User: The target is a DUF465 domain-containing protein from Alphaproteobacteria.

Target sequence: MTEDEFFENQFPNAGRLLQHLRAKDQEFDRICRDYKQVFAELAAPAKSRSVPRMRYIADLAESLSDLRSSIEVRLQAQGPDAQLVSVKDLED

Starting binder: SPEAMREAFRELGELDEIIAELAIVARQGEASGGDPEALERYEEQAAELARQIVAQLEKVYRLRKAM

Here is the predicted structure of the unmutated complex.
């Protein structure tokens, strides 16, 4: 799955807006890179059973939720184009 | 289609719930105090939830491809 397909599936109808914001906003681009990295780490097979590993997984899952919310808020802040992320209006 | 997009949105809502449950299960494993049996159960639960995260994203991908 390409990076563009990854983000389009995660944030439907917002792929072009997301690409645009990443190109002009370095902080948003960093948030998107971090989101992809955290998602990939959570999807990877567990290496061991330990308290530190369980803490790491919990930290990653909470971070993924926070990063997802941050992306959604920033996409929604773009006015009419941001509404495509939530599928709340019929502008295609 | 609007119906497929609404269904993809619902599947993304379920993905959010699976991620939240993974955090809860992992915190329970962290809080287990190192008991090997508890760690095994929580790790197995976390691994299953991680597989569900991947499977849920694949569902969204198939729904979007069908549009």
């Amino acid at each position: 799955m390409t990076e563009d397909e990854f983000f389009e599936n995660q944030f439907p109808n917002a792929g072009r807006l997301l690409q645009h914001l990443r190109a002009k906003d370095q902080e948003f681009d960093r948030i998107c890179r971090d989101y992809k990295q955290v998602f990939a780490e959570l999807a990877a097979p567990a290496k061991s059973r330990s308290v530190p590993r369980m803490r790491y997984i919990a930290d990653l899952a909470e971070s993924l939720s926070d990063l997802r919310s941050s992306i959604e808020v920033r996409l929604q802040a773009q006015g009419p184009d941001a509404q495509l992320v939530s599928v709340k209006d019929l502008e295609d | 289609s609007p119906e497929a997009m609404r269904e993809a949105f619902r599947e993304l809502g379920e993905l959010d719930e699976i991620i939240a449950e993974l955090a809860i299960v992992a915190r329970q494993g962290e809080a287990s105090g190192g008991d090997p049996e508890a760690l095994e159960r929580y790790e197995e639960q976390a691994a299953e939830l991680a597989r569900q995260i991947v499977a849920q994203l694949e569902k969204v991908y198939r729904l979007r491809k069908a549009m």

All structures and binding effects here are computed, not measured.

Before I put D16Q on the order sheet, does it hurt binding?

Model: No, it's predicted to be essentially neutral. In the binder's first helix, D16 forms a salt bridge with target R68 but lies near the like-charged E72. Glutamine still touches R68, and losing both attraction and repulsion may even out. The parent sequence stays unchanged.

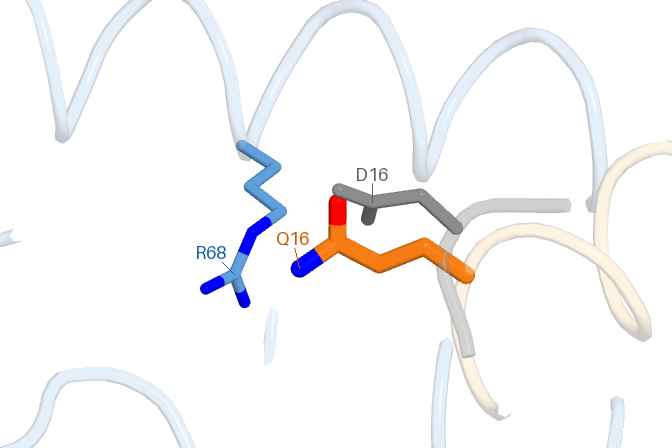
D16Q beside target R68, with the old side chain gray, the new one orange and target residues blue. Dashes in these pictures mark polar contacts in a single prediction; some don't hold up in repeat predictions, and the text doesn't count them.

User: Does the binder bind the target better with E30A?

Model: No, predicted binding is about the same, so E30 stays. Alanine gives up this first-helix salt bridge to target R55, but still touches R55 and adds M54. The charge pair appears dispensable.

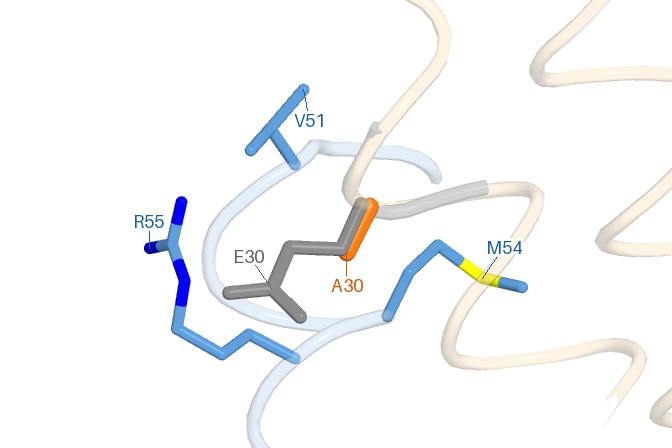
E30A with target V51, M54 and R55.

User: Would ordering A26I+L39I+E43K give me a better binder than I have now?

Model: No, a far worse one is predicted, with no reliable binding pose. In the parent sequence, A26 nestles against target M54, I57 and A58, while second-helix L39 meets target S50 and E43 pairs with target R49. Isoleucine may crowd position 26 and lysine may repel R49, but neither effect is isolated.

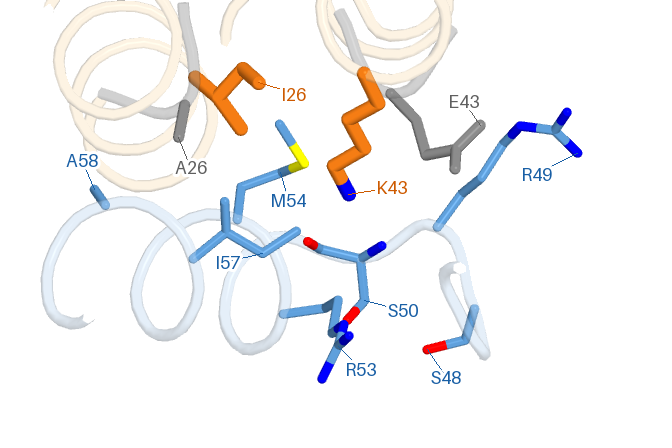
E43K and A26I laid onto the parent's pose, near target R49, M54, I57 and A58.

User: Does L57H improve binding, or is it a liability?

Model: It improves predicted binding. L57, in the binder's second helix, contacts target F6, N9, Q10 and F39. Histidine keeps those neighbors, reaches M1 and hydrogen-bonds to N9 and Q10, so its polar ring seems to suit this mix of aromatics and amides. Binder E44 also gains a salt bridge to target R49. L57H joins the parent sequence.

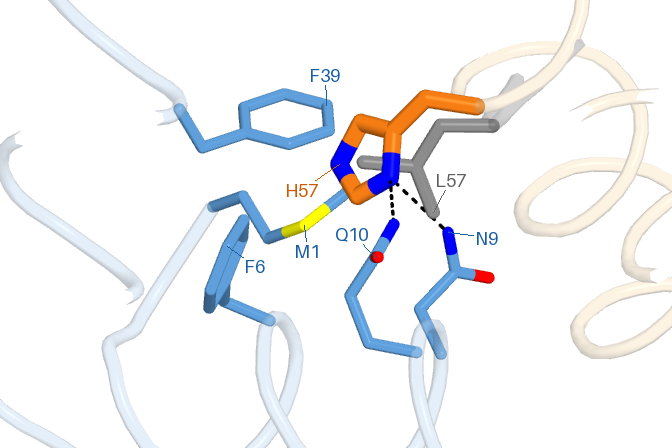
L57H among target M1, F6, N9, Q10 and F39.

User: Before I order R27M, tell me: does it hurt binding?

Model: Yes, predicted binding suffers, so R27 stays. From the first helix, it rests against target A58 and forms salt bridges with D59 and E62. Methionine only grazes A58 and cannot pair with those acids, which probably explains the drop. Binder D16 also loses its bridge to target R68.

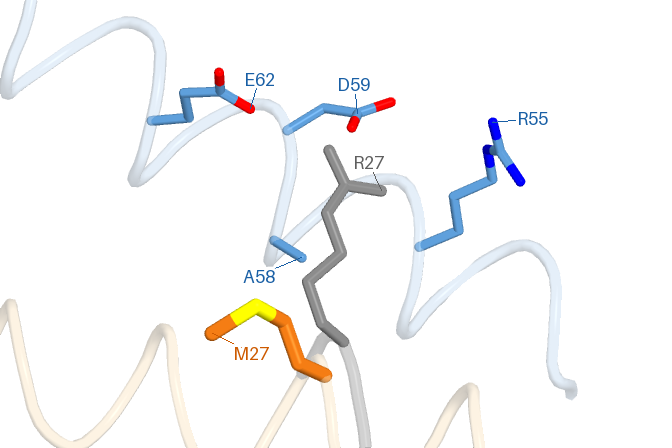
R27M with target R55, A58, D59 and E62.

User: Is binding better with A26H+V54Y+R64H?

Model: No, it's predicted to be far worse, and the variant finds no dependable pose. Larger rings replace binder A26, beside target M54, I57 and A58, and V54, beside target A43. The R64 side chain that reaches target E8 and N9 goes too. Crowding is plausible, though the blame can't be assigned.

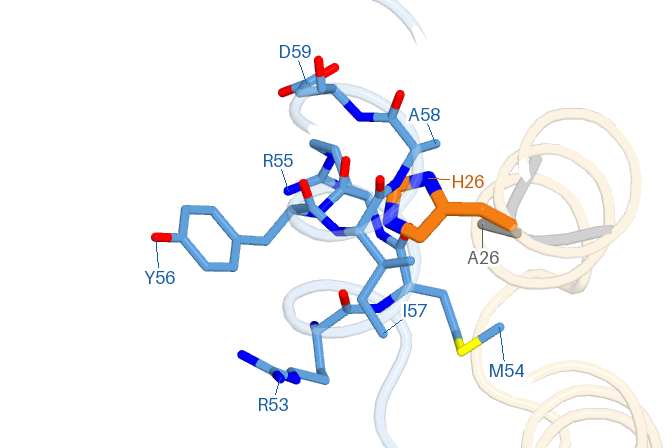
A26H laid onto the parent's pose, near target M54, I57 and A58.

User: Would F9L+E30K+V60S give me a better binder?

Model: No, a far worse one in the prediction. Binder position 9 loses target P12, K30 pairs with target E62 where glutamate pairs with R55, and S60 still meets target N9. The pose shifts, separating binder L12, L22 and A26 from target Q10, I57 and M54, respectively. The charge reversal may pull the helix out of place, but any of these mutations could contribute.

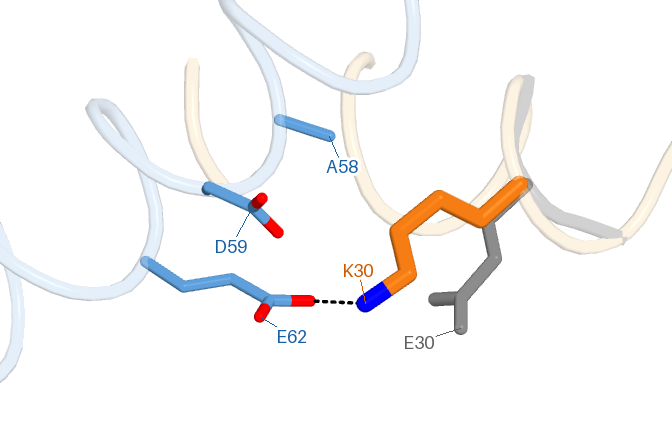
E30K with target A58, D59 and E62, the old binder laid onto the new pose.

User: Does A26E improve binding, or is it a liability?

Model: It's a severe predicted liability, leaving no trustworthy pose. Alanine fits against the nonpolar target residues M54, I57 and A58, where glutamate would probably bury both bulk and charge. The isoleucine and histidine variants also fit the idea that space is tight, and A26 stays.

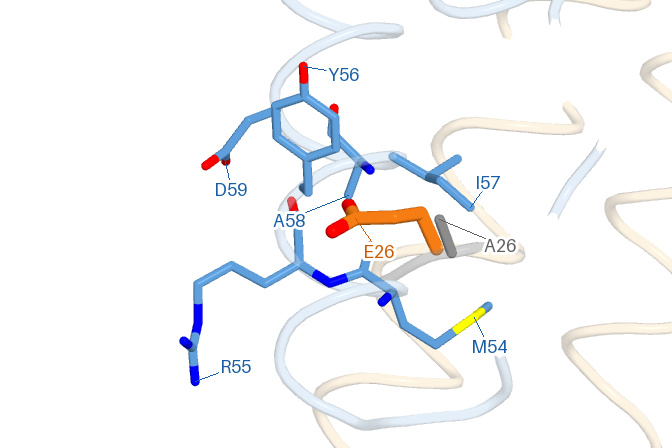
A26E laid onto the parent's pose, near target M54, I57, A58 and D59.

User: Before F9S+A23L+R64P goes on the order sheet, does it hurt binding?

Model: Yes, modelled binding suffers. Binder L23 makes fuller contact with target A58 and E62 than alanine does, but S9 lets go of target P12, and P64 of target E8 and N9. Proline may also disturb the second helix. Their separate effects are unknown, and none carries forward.

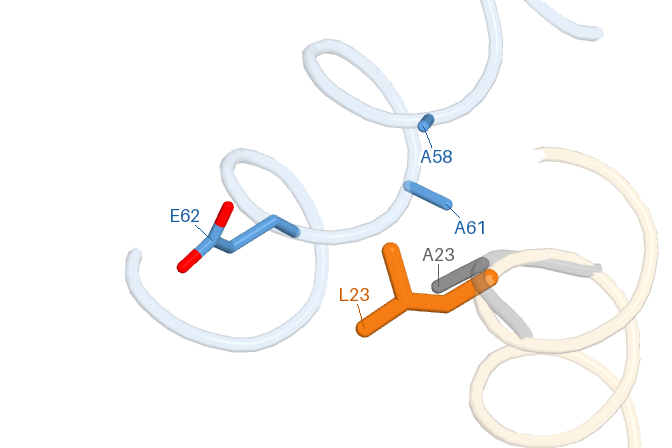
A23L with target A58, A61 and E62.

User: Does the binder hold the target better with I19T?

Model: No, about the same by prediction, so I19 stays. Both side chains reach target A61 and L64 from the first helix, suggesting that threonine's similar branching is enough despite its polarity.

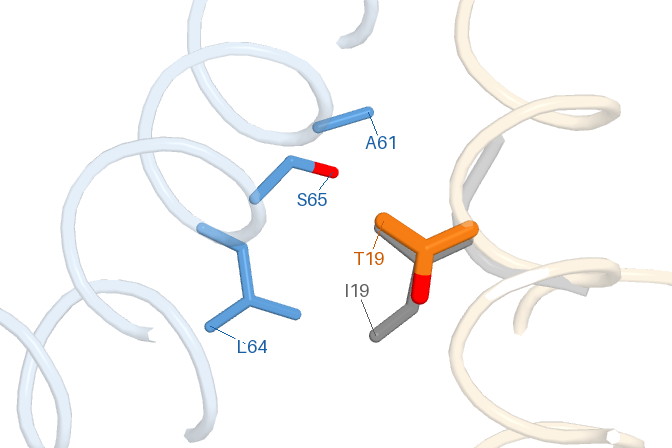
I19T with target A61, L64 and S65.

User: Would ordering G29F get me a better binder?

Model: No, a far worse one is expected. Binder G29, late in the first helix, only brushes target V51 and M54, yet phenylalanine leaves no credible pose. Glycine may allow a close approach that a ring blocks, and it stays.

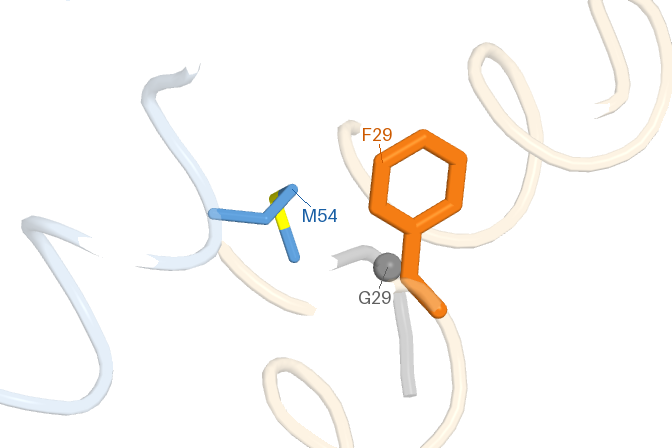
G29F beside target M54.

User: Is E40D+A50V+I53W an improvement or a liability?

Model: It's a predicted liability and is dropped. On the second helix, D40 turns a contact with target R49 into a salt bridge, and V50, like alanine, skims target L42. W53 extends beyond target F39 to L42, A43 and L64, but binder H57 loses target M1, F6 and N9. Tryptophan may wedge that region apart, though it isn't tested alone.

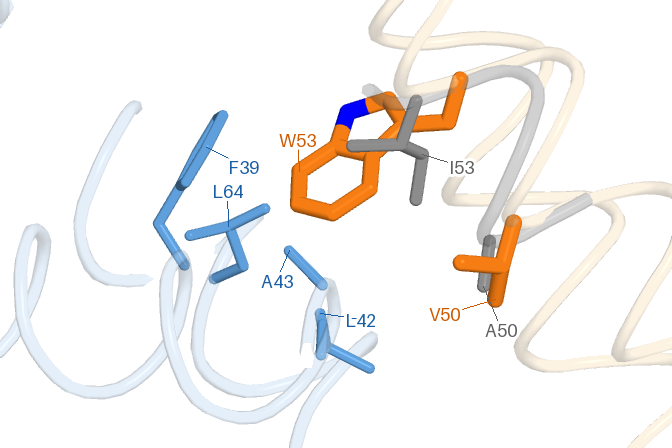
I53W and A50V with target F39, L42, A43 and L64.

User: Before I order V25M, does it hurt binding?

Model: Yes, predicted binding suffers badly, so V25 stays. This first-helix valine hardly reaches target M54, and methionine makes no lasting contact. Binder E44 loses its bridge to target R49, but the contacts don't explain so large a drop.

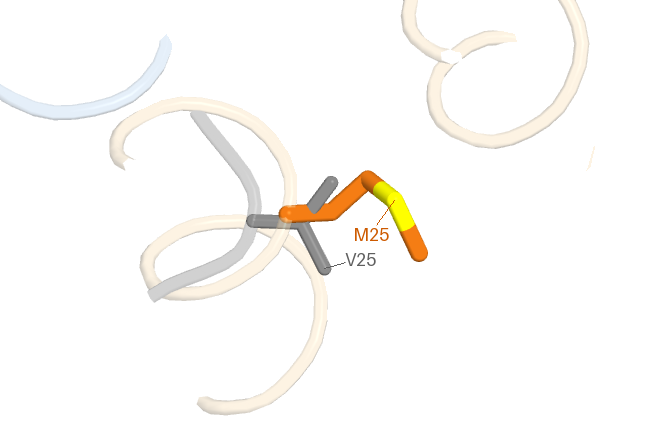
V25M, with no target residue close enough to be drawn.

User: Does the binder bind better with E43Q+A50Q+V60I?

Model: Yes, it's predicted to bind better. Along the second helix, Q43 gives up the salt bridge to target R49 but stays against it and adds M54. Q50 hydrogen-bonds to the backbone of target L42, which alanine only grazes, and I60 keeps valine's contact with target N9. The new hydrogen bond may help, but the credit belongs to the set, and all three enter the parent sequence.

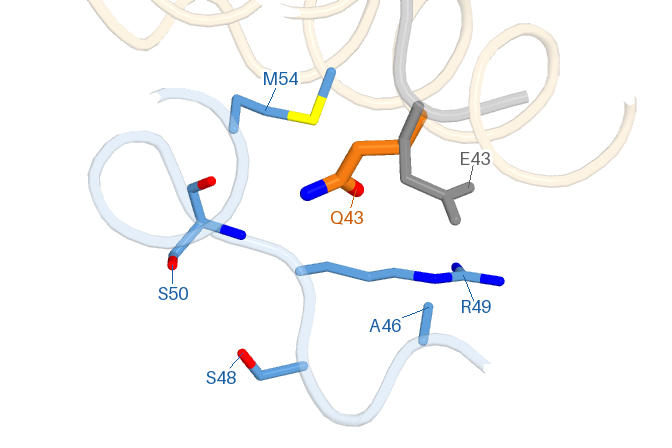
E43Q with target R49, S50 and M54.

User: Would D16M give me a better binder than I have now?

Model: No, a far worse one is predicted, without a reliable pose, so D16 stays. Methionine removes its salt bridge to target R68. Since glutamine is tolerated in the starting binder, the trouble may be lost polarity more than lost charge.

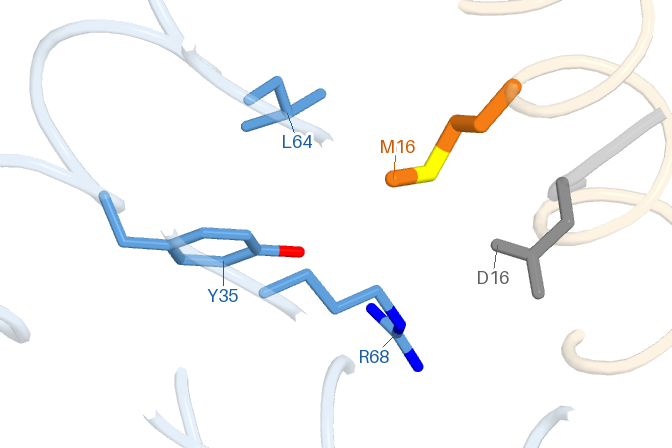
D16M with target Y35, L64 and R68.

User: Does R64N improve binding, or is it a liability?

Model: Neither; it's computed to be neutral, and R64 stays. Near the end of the second helix, asparagine loses arginine's salt bridge to target E8 but keeps a hydrogen bond to N9, which may suffice.

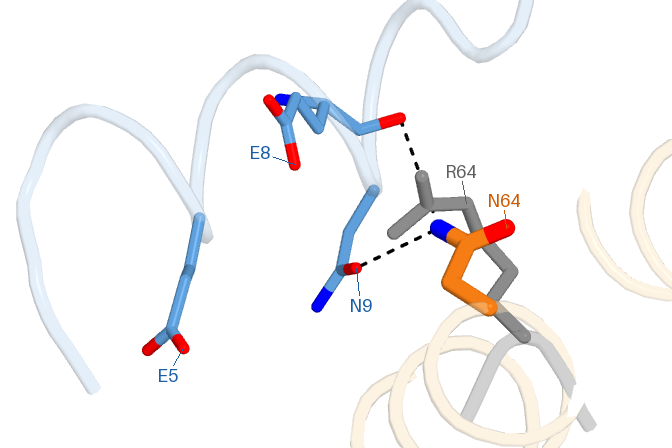
R64N with target E5, E8 and N9.

User: Before I put Y61H on the order sheet, does it hurt binding?

Model: No, it's actually predicted to help. Second-helix Y61 lies against target M1 and N9. Histidine keeps both, adds E5 and hydrogen-bonds to N9. Binder H57 also gains a hydrogen bond to target N9 while losing touch with Q10. The smaller ring may let both histidines engage that amide. Y61H joins the parent sequence.

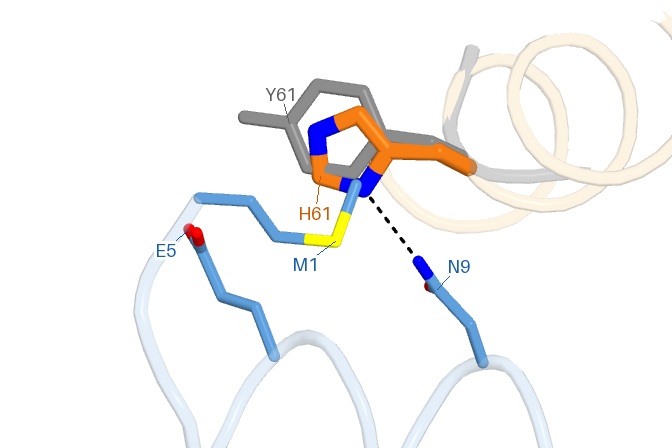
Y61H with target M1, E5 and N9.

User: Is binding better with L12K?

Model: No, it's predicted to be about the same, so L12 stays. Lysine preserves this first-helix contact with target Q10 and P12 and hydrogen-bonds to the Q10 backbone, but the nearby positive charge of target R68 may cancel the benefit.

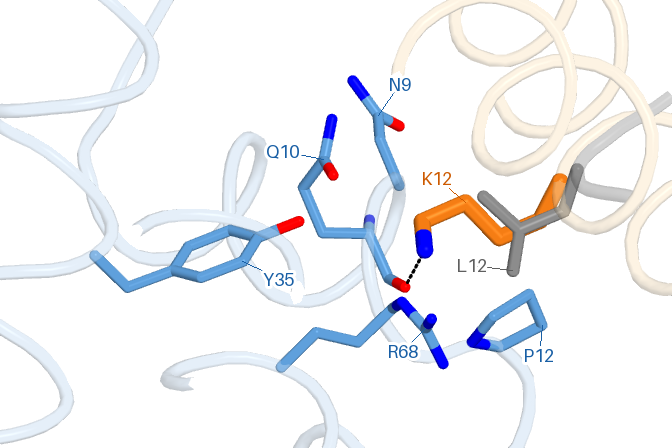
L12K with target Q10, P12 and R68.

User: Which design is best overall?

Model: The one carrying E43Q+A50Q+L57H+V60I+Y61H, which has a confidently modelled interface and is predicted to bind far better than the start.

Final sequence: SPEAMREAFRELGELDEIIAELAIVARQGEASGGDPEALERYQEQAAELQRQIVAQHEKIHRLRKAM

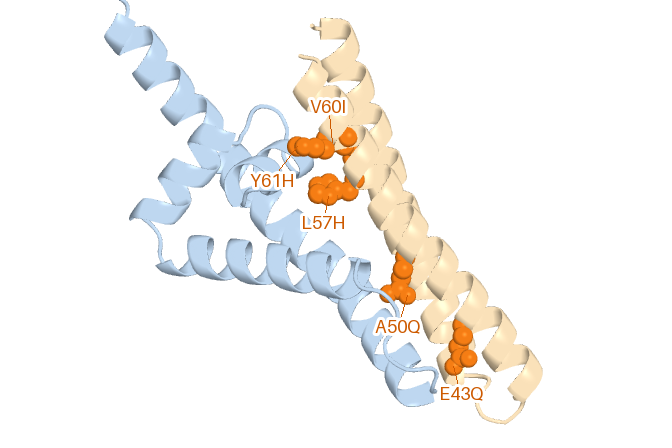
The final complex, with the target pale blue, the binder pale orange and side chains that differ from the start as orange spheres.

User: What does this target want from a binder?

Model: On the binder's second helix, the predictions favor histidines at 57 and 61, hydrogen-bonding to target N9. They also favor Q43, Q50 and I60 as a set, with I53 and V54 providing nonpolar contact to target F39 and A43.

On the first helix, they favor keeping V25 and the small A26 and G29 near target M54, R27 against target D59 and E62, and a polar residue at 16 facing target R68. Binder positions 12, 19, 30 and 64 each tolerate a substitution without predicted gain.

They argue against bulk at 26 or 29 and methionine at 16, 25 or 27. Replacing F9, reversing the charge at 30 or 43, and introducing W53, Y54 or P64 are also suspect, though only on evidence from combined mutations.